The target was a DUF7793 domain-containing protein from Chitinophagaceae: MELDTPYLHLRIKDNLLVGTYPGNLHIDLDIAHAIVRTRLSFTGGRNMPSIIMSQGVVSMDKPAREYLASEEGTLGLSASAIVVSSPFSRFLGNFFLRVNKPRKMPVKIFTDRLRAEEWLQQFIQQD

The starting antibody Fv, with heavy and light chains each numbered sequentially, was: VH: QVQLVQSGAEVKKPGASVKVSCKAFGYTFIDHFIHWVRQAPGQGLEWVGWIYPYVDFTNYAQKFQGRVTMTRDTSISTAYMELSRLRSDDTAVYYCARQNQNTAALEIWGQGTMVTVSS VL: DIQMTQSPSSVSASVGDRVTIACRASESISNNLNWYQQRPGKAPQLLIYAASKLQSGVPSRFSGSGSGTDFTLTINSLQPEDFATYYCQQSFVGVTTFGGGTKLEIK

Predicted structure:
């Protein structure tokens, strides 16, 4: 099952939420709110470990990144692997890693999607 | 201890609106999605939509888009479903149900509210 | 939307029998399948979540199996209180859907 919007592609694979930003994306606060609403609507609000393919993001306003890092902005995420490939995506990954520590939701930065998937296996609910 | 208690039965004419309430007890109301599910007499279960009380986000089945509104009042731990422009095939028992946030299963159900739409 | 097809629509059985009820999804939902029991005049109650996990307080004679598109609810050694209607539900995506139900009647 997939969902495609102008600002976010979502897919559930093997109980992982895979999010991909389209190229040349500028995220302001309105788009940040739309990202969270779209994610919750797509998953039905269940908590999921997630992979975020972030290379498509070229800018993110300070209010937008603060919102996405907030308690509301992380609703429905049990863990997050951020896959980075550009200087800006690395900046965003490091921002989310640093800010998220007080909430103790696991966040980790990867340059390789397969390594991100391997790390997330421990957060998938099992029998 | 954990329970959902719904408002009483309603009788409405076609074209009217109905608002059903669902009061939560024994847990932190804003932490769980509330679903609304209906059941026409002798029929199966039909999903109407959900509300997430923490941020007032909603999602409705396509069939009900434009006719249903789900709201909540967090100060009294109560969710609401309002259905407008009623017609006879809206006659059903309407249930609210609390979602488990890890499994998305509907683990706690209200007692149901019968809504009868007749001329 | 993901369609859920439940079969049979009804089944007659005796106390002590083993009964199986099938549910098929129109596309893969992994293990995101829940089962509910509804006694006449009562709200549904959750029996099984994640295809095979018993909800707290559910007797061990109930079991669920399957993954992907094909799922089964099994009741071993049917008891008088098990005569009810059973529904499957996919919780894979935010637009959830129910099967049409299986009415289990005493013979």
């Amino acid at each position: 099952m997939e969902l495609d919007t102008p600002y976010l592609h979502l897919r559930i694979k093997d109980n992982l939420l895979v999010g991909t930003y389209p190229g040349n994306l500028h995220i302001d606060l309105d788009i940040a709110h739309a990202i969270v609403r779209t994610r919750l609507s797509f998953t039905g609000g269940r908590n999921m470990p997630s992979i975020i393919m972030s290379q498509g993001v070229v800018s993110m306003d300070k209010p937008a990144r603060e919102y996405l890092a907030s308690e509301e902005g992380t609703l429905g995420l049990s863990a997050s692997a951020i896959v980075v490939s550009s200087p800006f995506s690395r900046f965003l990954g490091n921002f989310f890693l640093r800010v998220n520590k007080p909430r103790k939701m696991p966040v980790k930065i990867f340059t390789d999607r397969l390594r991100a998937e391997e790390w997330l296996q421990q957060f998938i609910q099992q029998d | 201890q954990v329970q959902l208690v719904q408002s009483g039965a309603e009788v409405k004419k076609p074209g009217a609106s109905v608002k059903v309430s669902c009061k939560a007890f024994g847990y932190t109301f804003i932490d769980h999605f509330i679903h609304w599910v209906r059941q026409a007499p002798g029929q199966g279960l039909e999903w109407v939509g959900w509300i997430y009380p923490y941020v007032d986000f909603t999602n409705y089945a396509q069939k009900f888009q434009g006719r249903v509104t789900m709201t909540r009042d967090t100060s009294i731990s109560t969710a609401y479903m309002e259905l407008s422009r009623l017609r006879s095939d809206d006659t059903a028992v309407y249930y609210c149900a609390r979602q488990n946030q890890n499994t998305a299963a509907l683990e706690i159900w209200g007692q149901g509210t019968m809504v009868t739409v007749s001329s | 939307d993901i369609q859920m097809t439940q079969s049979p629509s009804s089944v007659s059985a005796s106390v002590g029998d083993r009964v199986t009820i099938a549910c098929r999804a129109s596309e893969s939902i992994s293990n995101n399948l829940n089962w509910y029991q509804q006694r006449p005049g009562k709200a549904p109650q959750l029996l099984i979540y994640a295809a095979s996990k018993l909800q707290s307080g559910v007797p061990s004679r109930f079991s669920g199996s399957g993954s992907g598109t094909d799922f089964t609810l099994t009741i071993n050694s049917l008891q008088p209180e098990d005569f009810a209607t059973y529904y499957c539900q996919q919780s894979f995506v935010g637009v959830t859907t129910f099967g049409g139900g299986t009415k289990l009647e005493i013979k």

All structures and binding effects described here were predicted by computer, not measured.

The first step was light Gly94Ala, in CDR-L3, where the glycine made a backbone-to-backbone hydrogen bond with target Phe42. The replacement was predicted to make the binder inferior to the starting design, which remained the parent sequence. The variant could not be placed reliably on the target. A close approach between the backbones may have left little room for even a methyl group.

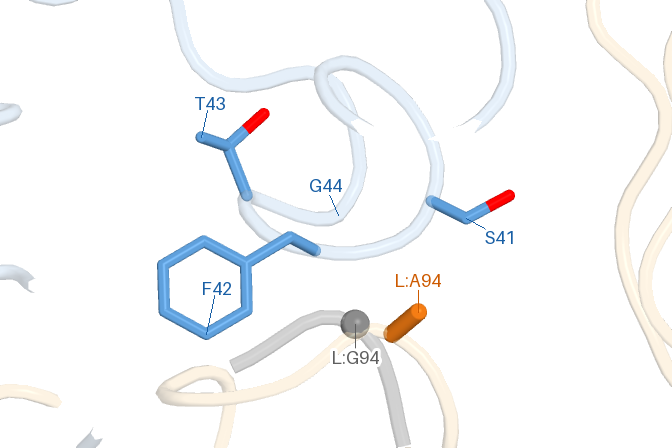
Light Gly94Ala, with the old residue in gray, the new one in orange and target Ser41, Phe42, Thr43 and Gly44 in blue. Throughout, dashed lines are the polar contacts of just the one model drawn; only those that persist from model to model count as bonds in the text.

Heavy Gln101Trp changed a CDR-H3 residue that hydrogen-bonded to the backbone of target Gly45 and, through its own backbone, to that of Asn47. Next to the parent sequence, the variant was predicted to bind far worse, and it was dropped. No dependable binding arrangement emerged, possibly because the rigid indole could not fit where the flexible glutamine had lain.

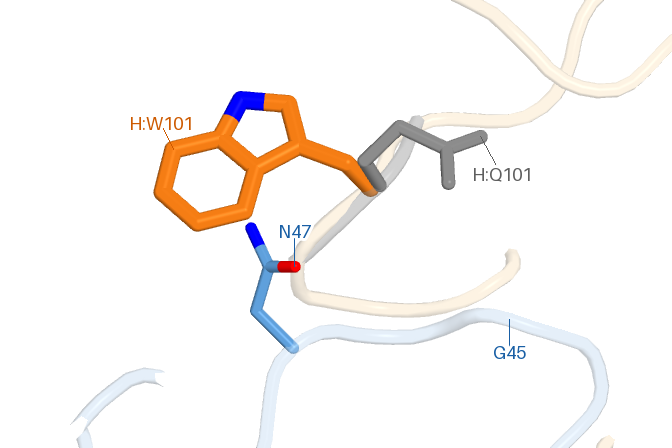
Heavy Gln101Trp, laid onto the parent's pose beside target Gly45 and Asn47.

Heavy Ala104Gly removed a CDR-H3 methyl group that rested against target Arg46. Once it was made, the modelled interaction was greatly strengthened, and the variant became the parent sequence. The glycine only grazed Arg46, while heavy Asn102 gained a hydrogen bond to target Gln125. Extra room or backbone freedom may have let the loop settle better around the arginine.

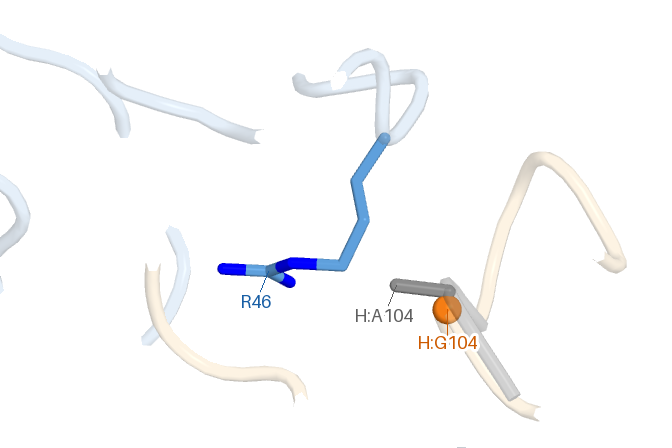
Heavy Ala104Gly beside target Arg46.

Heavy Phe57Leu replaced a CDR-H2 ring lying against the target's helical Arg37 and Leu40. In the prediction it looked like an improvement, and it was carried forward. Leucine touched the same residues, and the bond from heavy Asn102 to target Gln125 disappeared. The contacts did not explain the gain, though a smaller hydrophobic group may have suited the helix surface better.

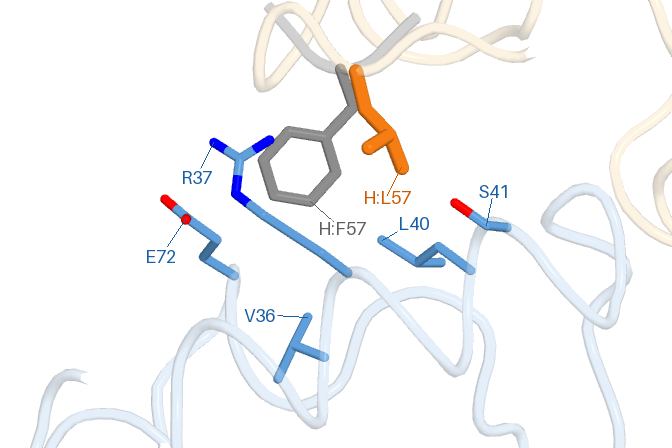
Heavy Phe57Leu with target Val36, Arg37, Leu40, Ser41 and Glu72.

Light Gly94Glu returned to the glycine bonded to the backbone of target Phe42. It rendered the modelled binder far less sticky toward the target and was discarded. As with alanine, no trustworthy pose was found. Both results suggested that this spot needed glycine's small size or flexibility, with glutamate's bulk and charge perhaps adding to the cost.

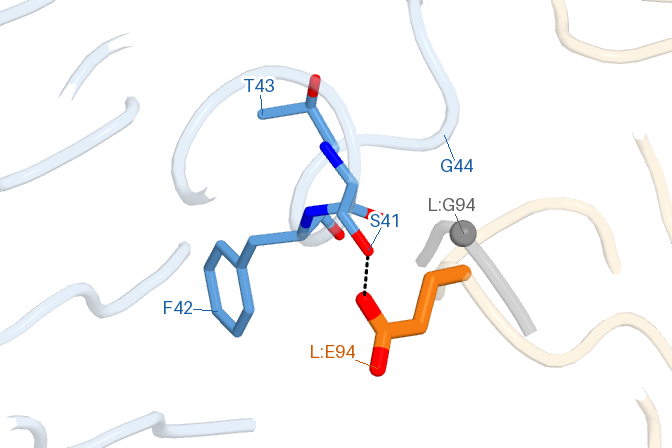
Light Gly94Glu beside target Ser41 through Gly44.

Heavy Gly104Met put a long side chain where glycine had only skimmed target Arg46. With it applied, predicted binding was sharply reduced, so glycine stayed. Methionine pressed against target Gly44 and Arg46, and the binder shifted position. Given that glycine had also beaten alanine, bulk here probably kept the loop from seating well.

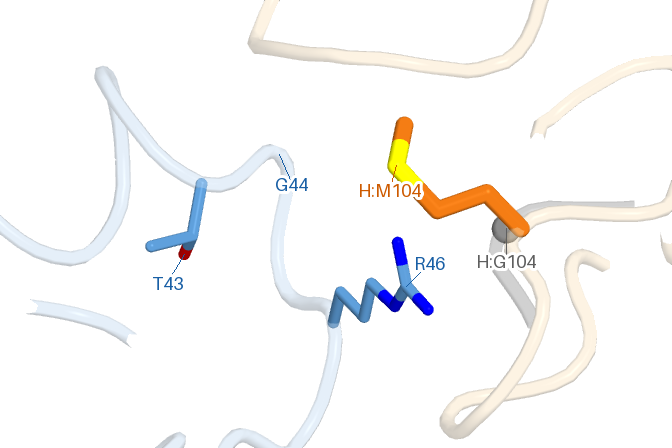
Heavy Gly104Met with target Thr43, Gly44 and Arg46.

The next step, light Glu27Gln, neutralized a CDR-L1 residue in marginal contact with target Met1. In terms of predicted binding, the variant was on par with the parent sequence, and it was not kept. Glutamine made equally faint contact, suggesting that the charge mattered little.

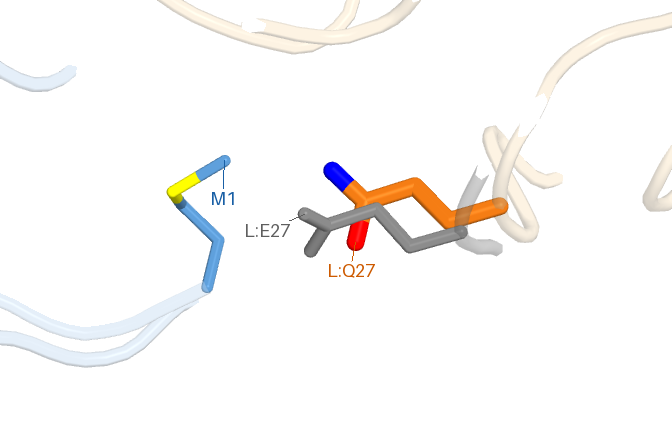
Light Glu27Gln near target Met1.

Heavy Phe33Tyr added a hydroxyl to the CDR-H1 ring covering target Gly44 and Gly45. The variant was computed to bind about as well as the parent sequence, which was retained. Tyrosine preserved the packing and hydrogen-bonded to the backbones of target Leu40 and Gly45, and further contacts appeared elsewhere. The new bonds may only have repaid the cost of stripping water from the polar groups.

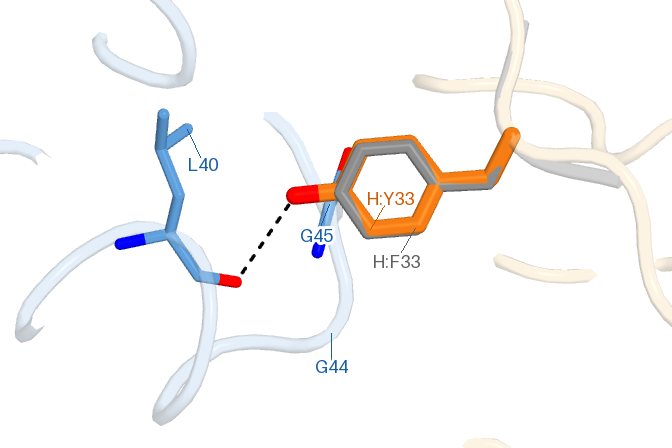
Heavy Phe33Tyr with target Leu40, Gly44 and Gly45.

Light Ser91Tyr enlarged a CDR-L3 residue whose backbone hydrogen-bonded to target Arg46. The replacement undermined the predicted interaction and was set aside. Tyrosine lay against target Gly44 and bonded to its backbone, but the link to Arg46 was gone. Accommodating the ring probably cost a more useful interaction than it supplied.

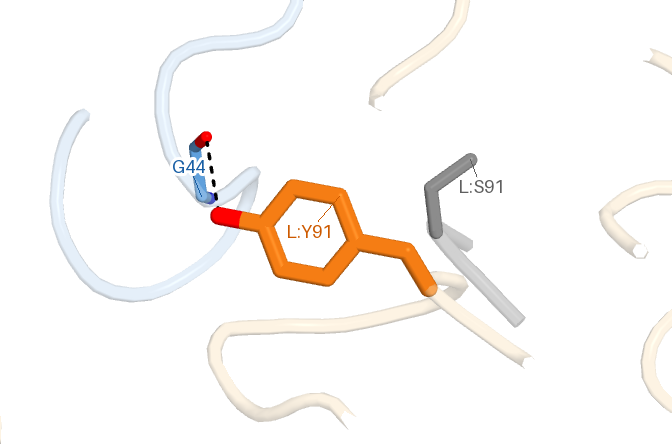
Light Ser91Tyr beside target Gly44.

Heavy Gln101Lys revisited the glutamine bonded to the backbones of target Gly45 and Asn47. Computationally it looked like a wash, and glutamine stayed. Lysine lost the Gly45 bond but kept the main-chain bond to Asn47. Set beside the tryptophan result, this suggested that a flexible side chain and an intact backbone pairing mattered more than the amide.

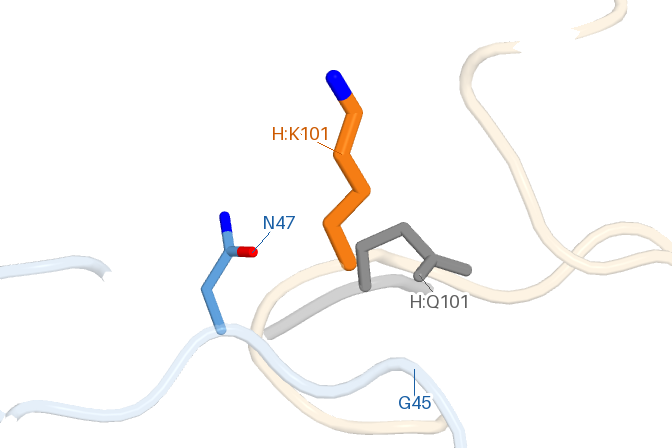
Heavy Gln101Lys with target Gly45 and Asn47.

Light Ser30Arg altered a CDR-L1 serine that brushed target Asp14 and Asn15. It left the binder with a weaker predicted grip and was not adopted. Arginine formed a salt bridge with Asp14, and some contacts were gained elsewhere, but light Asn31 lost its hydrogen bond to target Asn15 and light Ile2 came off target Met1. Those disturbances may have outweighed the new charge pair.

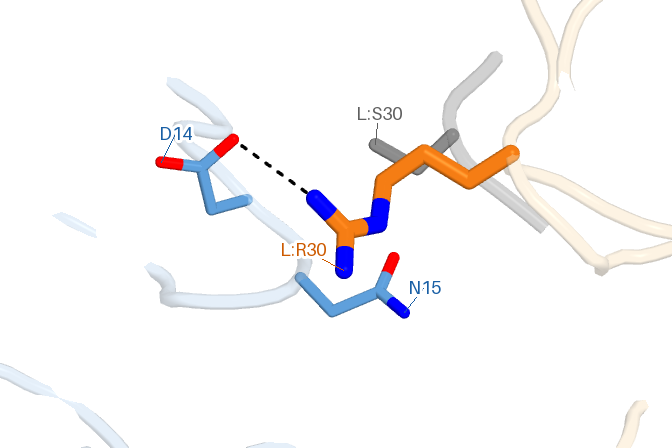
Light Ser30Arg near target Asp14 and Asn15.

Heavy Asn102His exchanged a CDR-H3 amide that hydrogen-bonded to target Asn47. With histidine in place, expected binding was reduced, and the parent sequence stood. The ring leaned on Asn47 without that bond, while its backbone bonded to target Arg46. Asparagine's hydrogen-bonding geometry was probably the better match for Asn47.

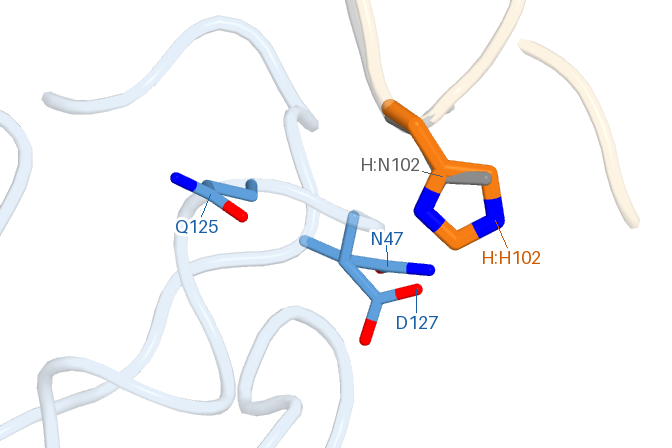
Heavy Asn102His with target Asn47, Gln125 and Asp127.

Heavy Val55Ile lengthened a CDR-H2 residue that touched target Glu72 and made a backbone hydrogen bond to target Arg37. This step was predicted to make the binder superior to the parent sequence, and it was kept. Isoleucine held both interactions and also packed against Arg37, so its extra carbon plausibly filled space beside the helix.

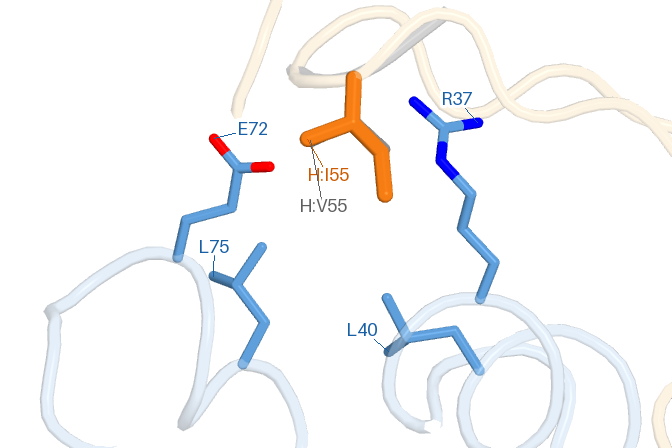
Heavy Val55Ile among target Arg37, Leu40, Glu72 and Leu75.

Light Lys53Arg swapped one positive residue for another in CDR-L2, where lysine lay against target Asp127. The variant was predicted to bind about equally well, so lysine remained. Arginine kept the contact and added a salt bridge to Asp127. A charge pair at the target's presumably mobile C-terminus may have been worth little.

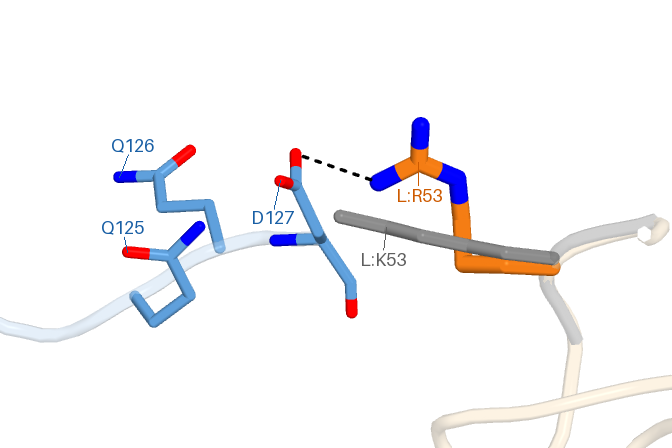
Light Lys53Arg beside target Gln125, Gln126 and Asp127.

Heavy Phe33Val put a short, branched side chain in place of the ring over target Gly44 and Gly45. Once it was made, the computed interaction was strengthened, and the variant became the parent sequence. Valine scarcely reached the glycines, but heavy Trp50, Tyr52 and Tyr54 gained packing against target Gly44, Gly45 and Glu71, respectively. Light Phe92 lost a backbone hydrogen bond to target Arg46. Removing the ring, which tyrosine had retained, may have let CDR-H2 close in.

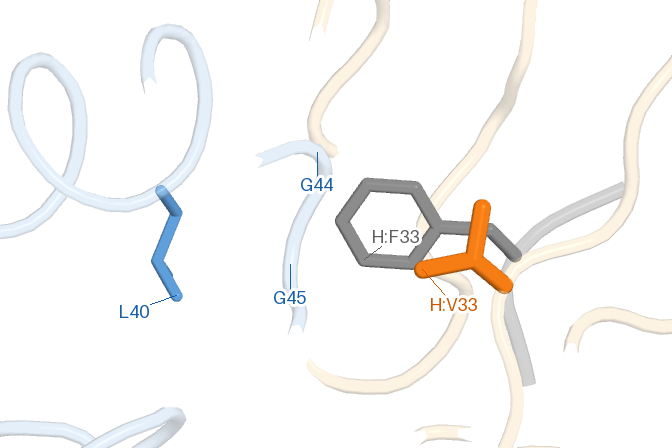
Heavy Phe33Val with target Leu40, Gly44 and Gly45.

Light Val95Thr introduced a hydroxyl at a CDR-L3 position with no persistent target contact. The prediction looked like a draw, and valine was retained. Threonine likewise found no lasting partner. Small changes elsewhere may have cancelled out: light Phe92 regained its bond to target Arg46, for example, while heavy Asn59 lost its bond to target Ser41.

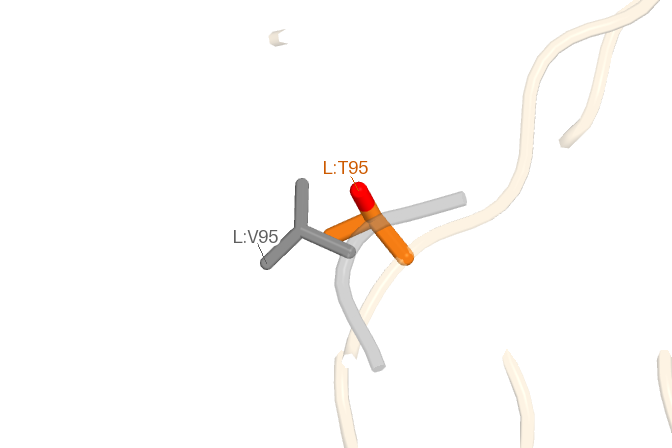
Light Val95Thr, with no target residue close enough to draw.

The best design of the series carried heavy Phe33Val + Val55Ile + Phe57Leu + Ala104Gly, with the light chain unchanged. Its interface was modelled with confidence, and it was predicted to bind far better than the starting design. Its sequence was: VH: QVQLVQSGAEVKKPGASVKVSCKAFGYTFIDHVIHWVRQAPGQGLEWVGWIYPYIDLTNYAQKFQGRVTMTRDTSISTAYMELSRLRSDDTAVYYCARQNQNTGALEIWGQGTMVTVSS VL: DIQMTQSPSSVSASVGDRVTIACRASESISNNLNWYQQRPGKAPQLLIYAASKLQSGVPSRFSGSGSGTDFTLTINSLQPEDFATYYCQQSFVGVTTFGGGTKLEIK

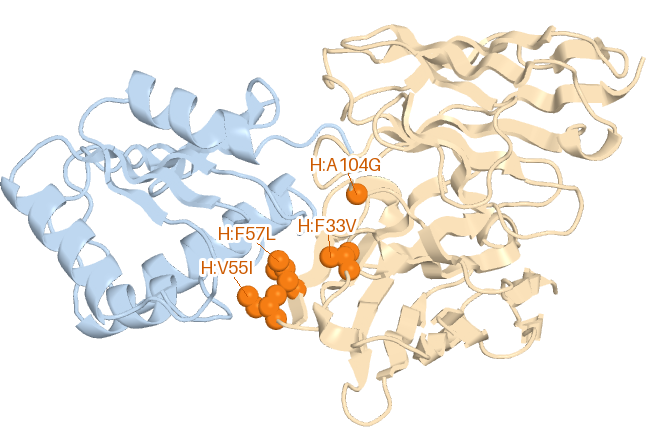
The final complex, with the target pale blue, the binder pale orange and the side chains that differ from the start as orange spheres.

Overall, the predictions favored a binder that could lie close to the target's Phe42 to Asn47 loop and hydrogen-bond along it. Those bonds came from heavy Gln99, Gln101 and Asn102 and light Asn32, Ser91 and Gly94. Among the residues tried, glycine did best at heavy 104 and light 94, valine at heavy 33, serine at light 91 and asparagine at heavy 102, while heavy 101 accepted either glutamine or lysine. The neighboring target surface around Arg37, Leu40, Ser41, Glu72 and Leu75 was covered by aromatic heavy Trp50, Tyr52 and Tyr54, with mid-sized aliphatic residues preferred beside them: isoleucine at heavy 55 and leucine at heavy 57.

The predictions disfavored added bulk against the target loop, especially at heavy 101 and 104 and light 91 and 94. New salt bridges to target Asp14 or Asp127 brought no predicted benefit. Near the loop, making room was favored over adding contacts.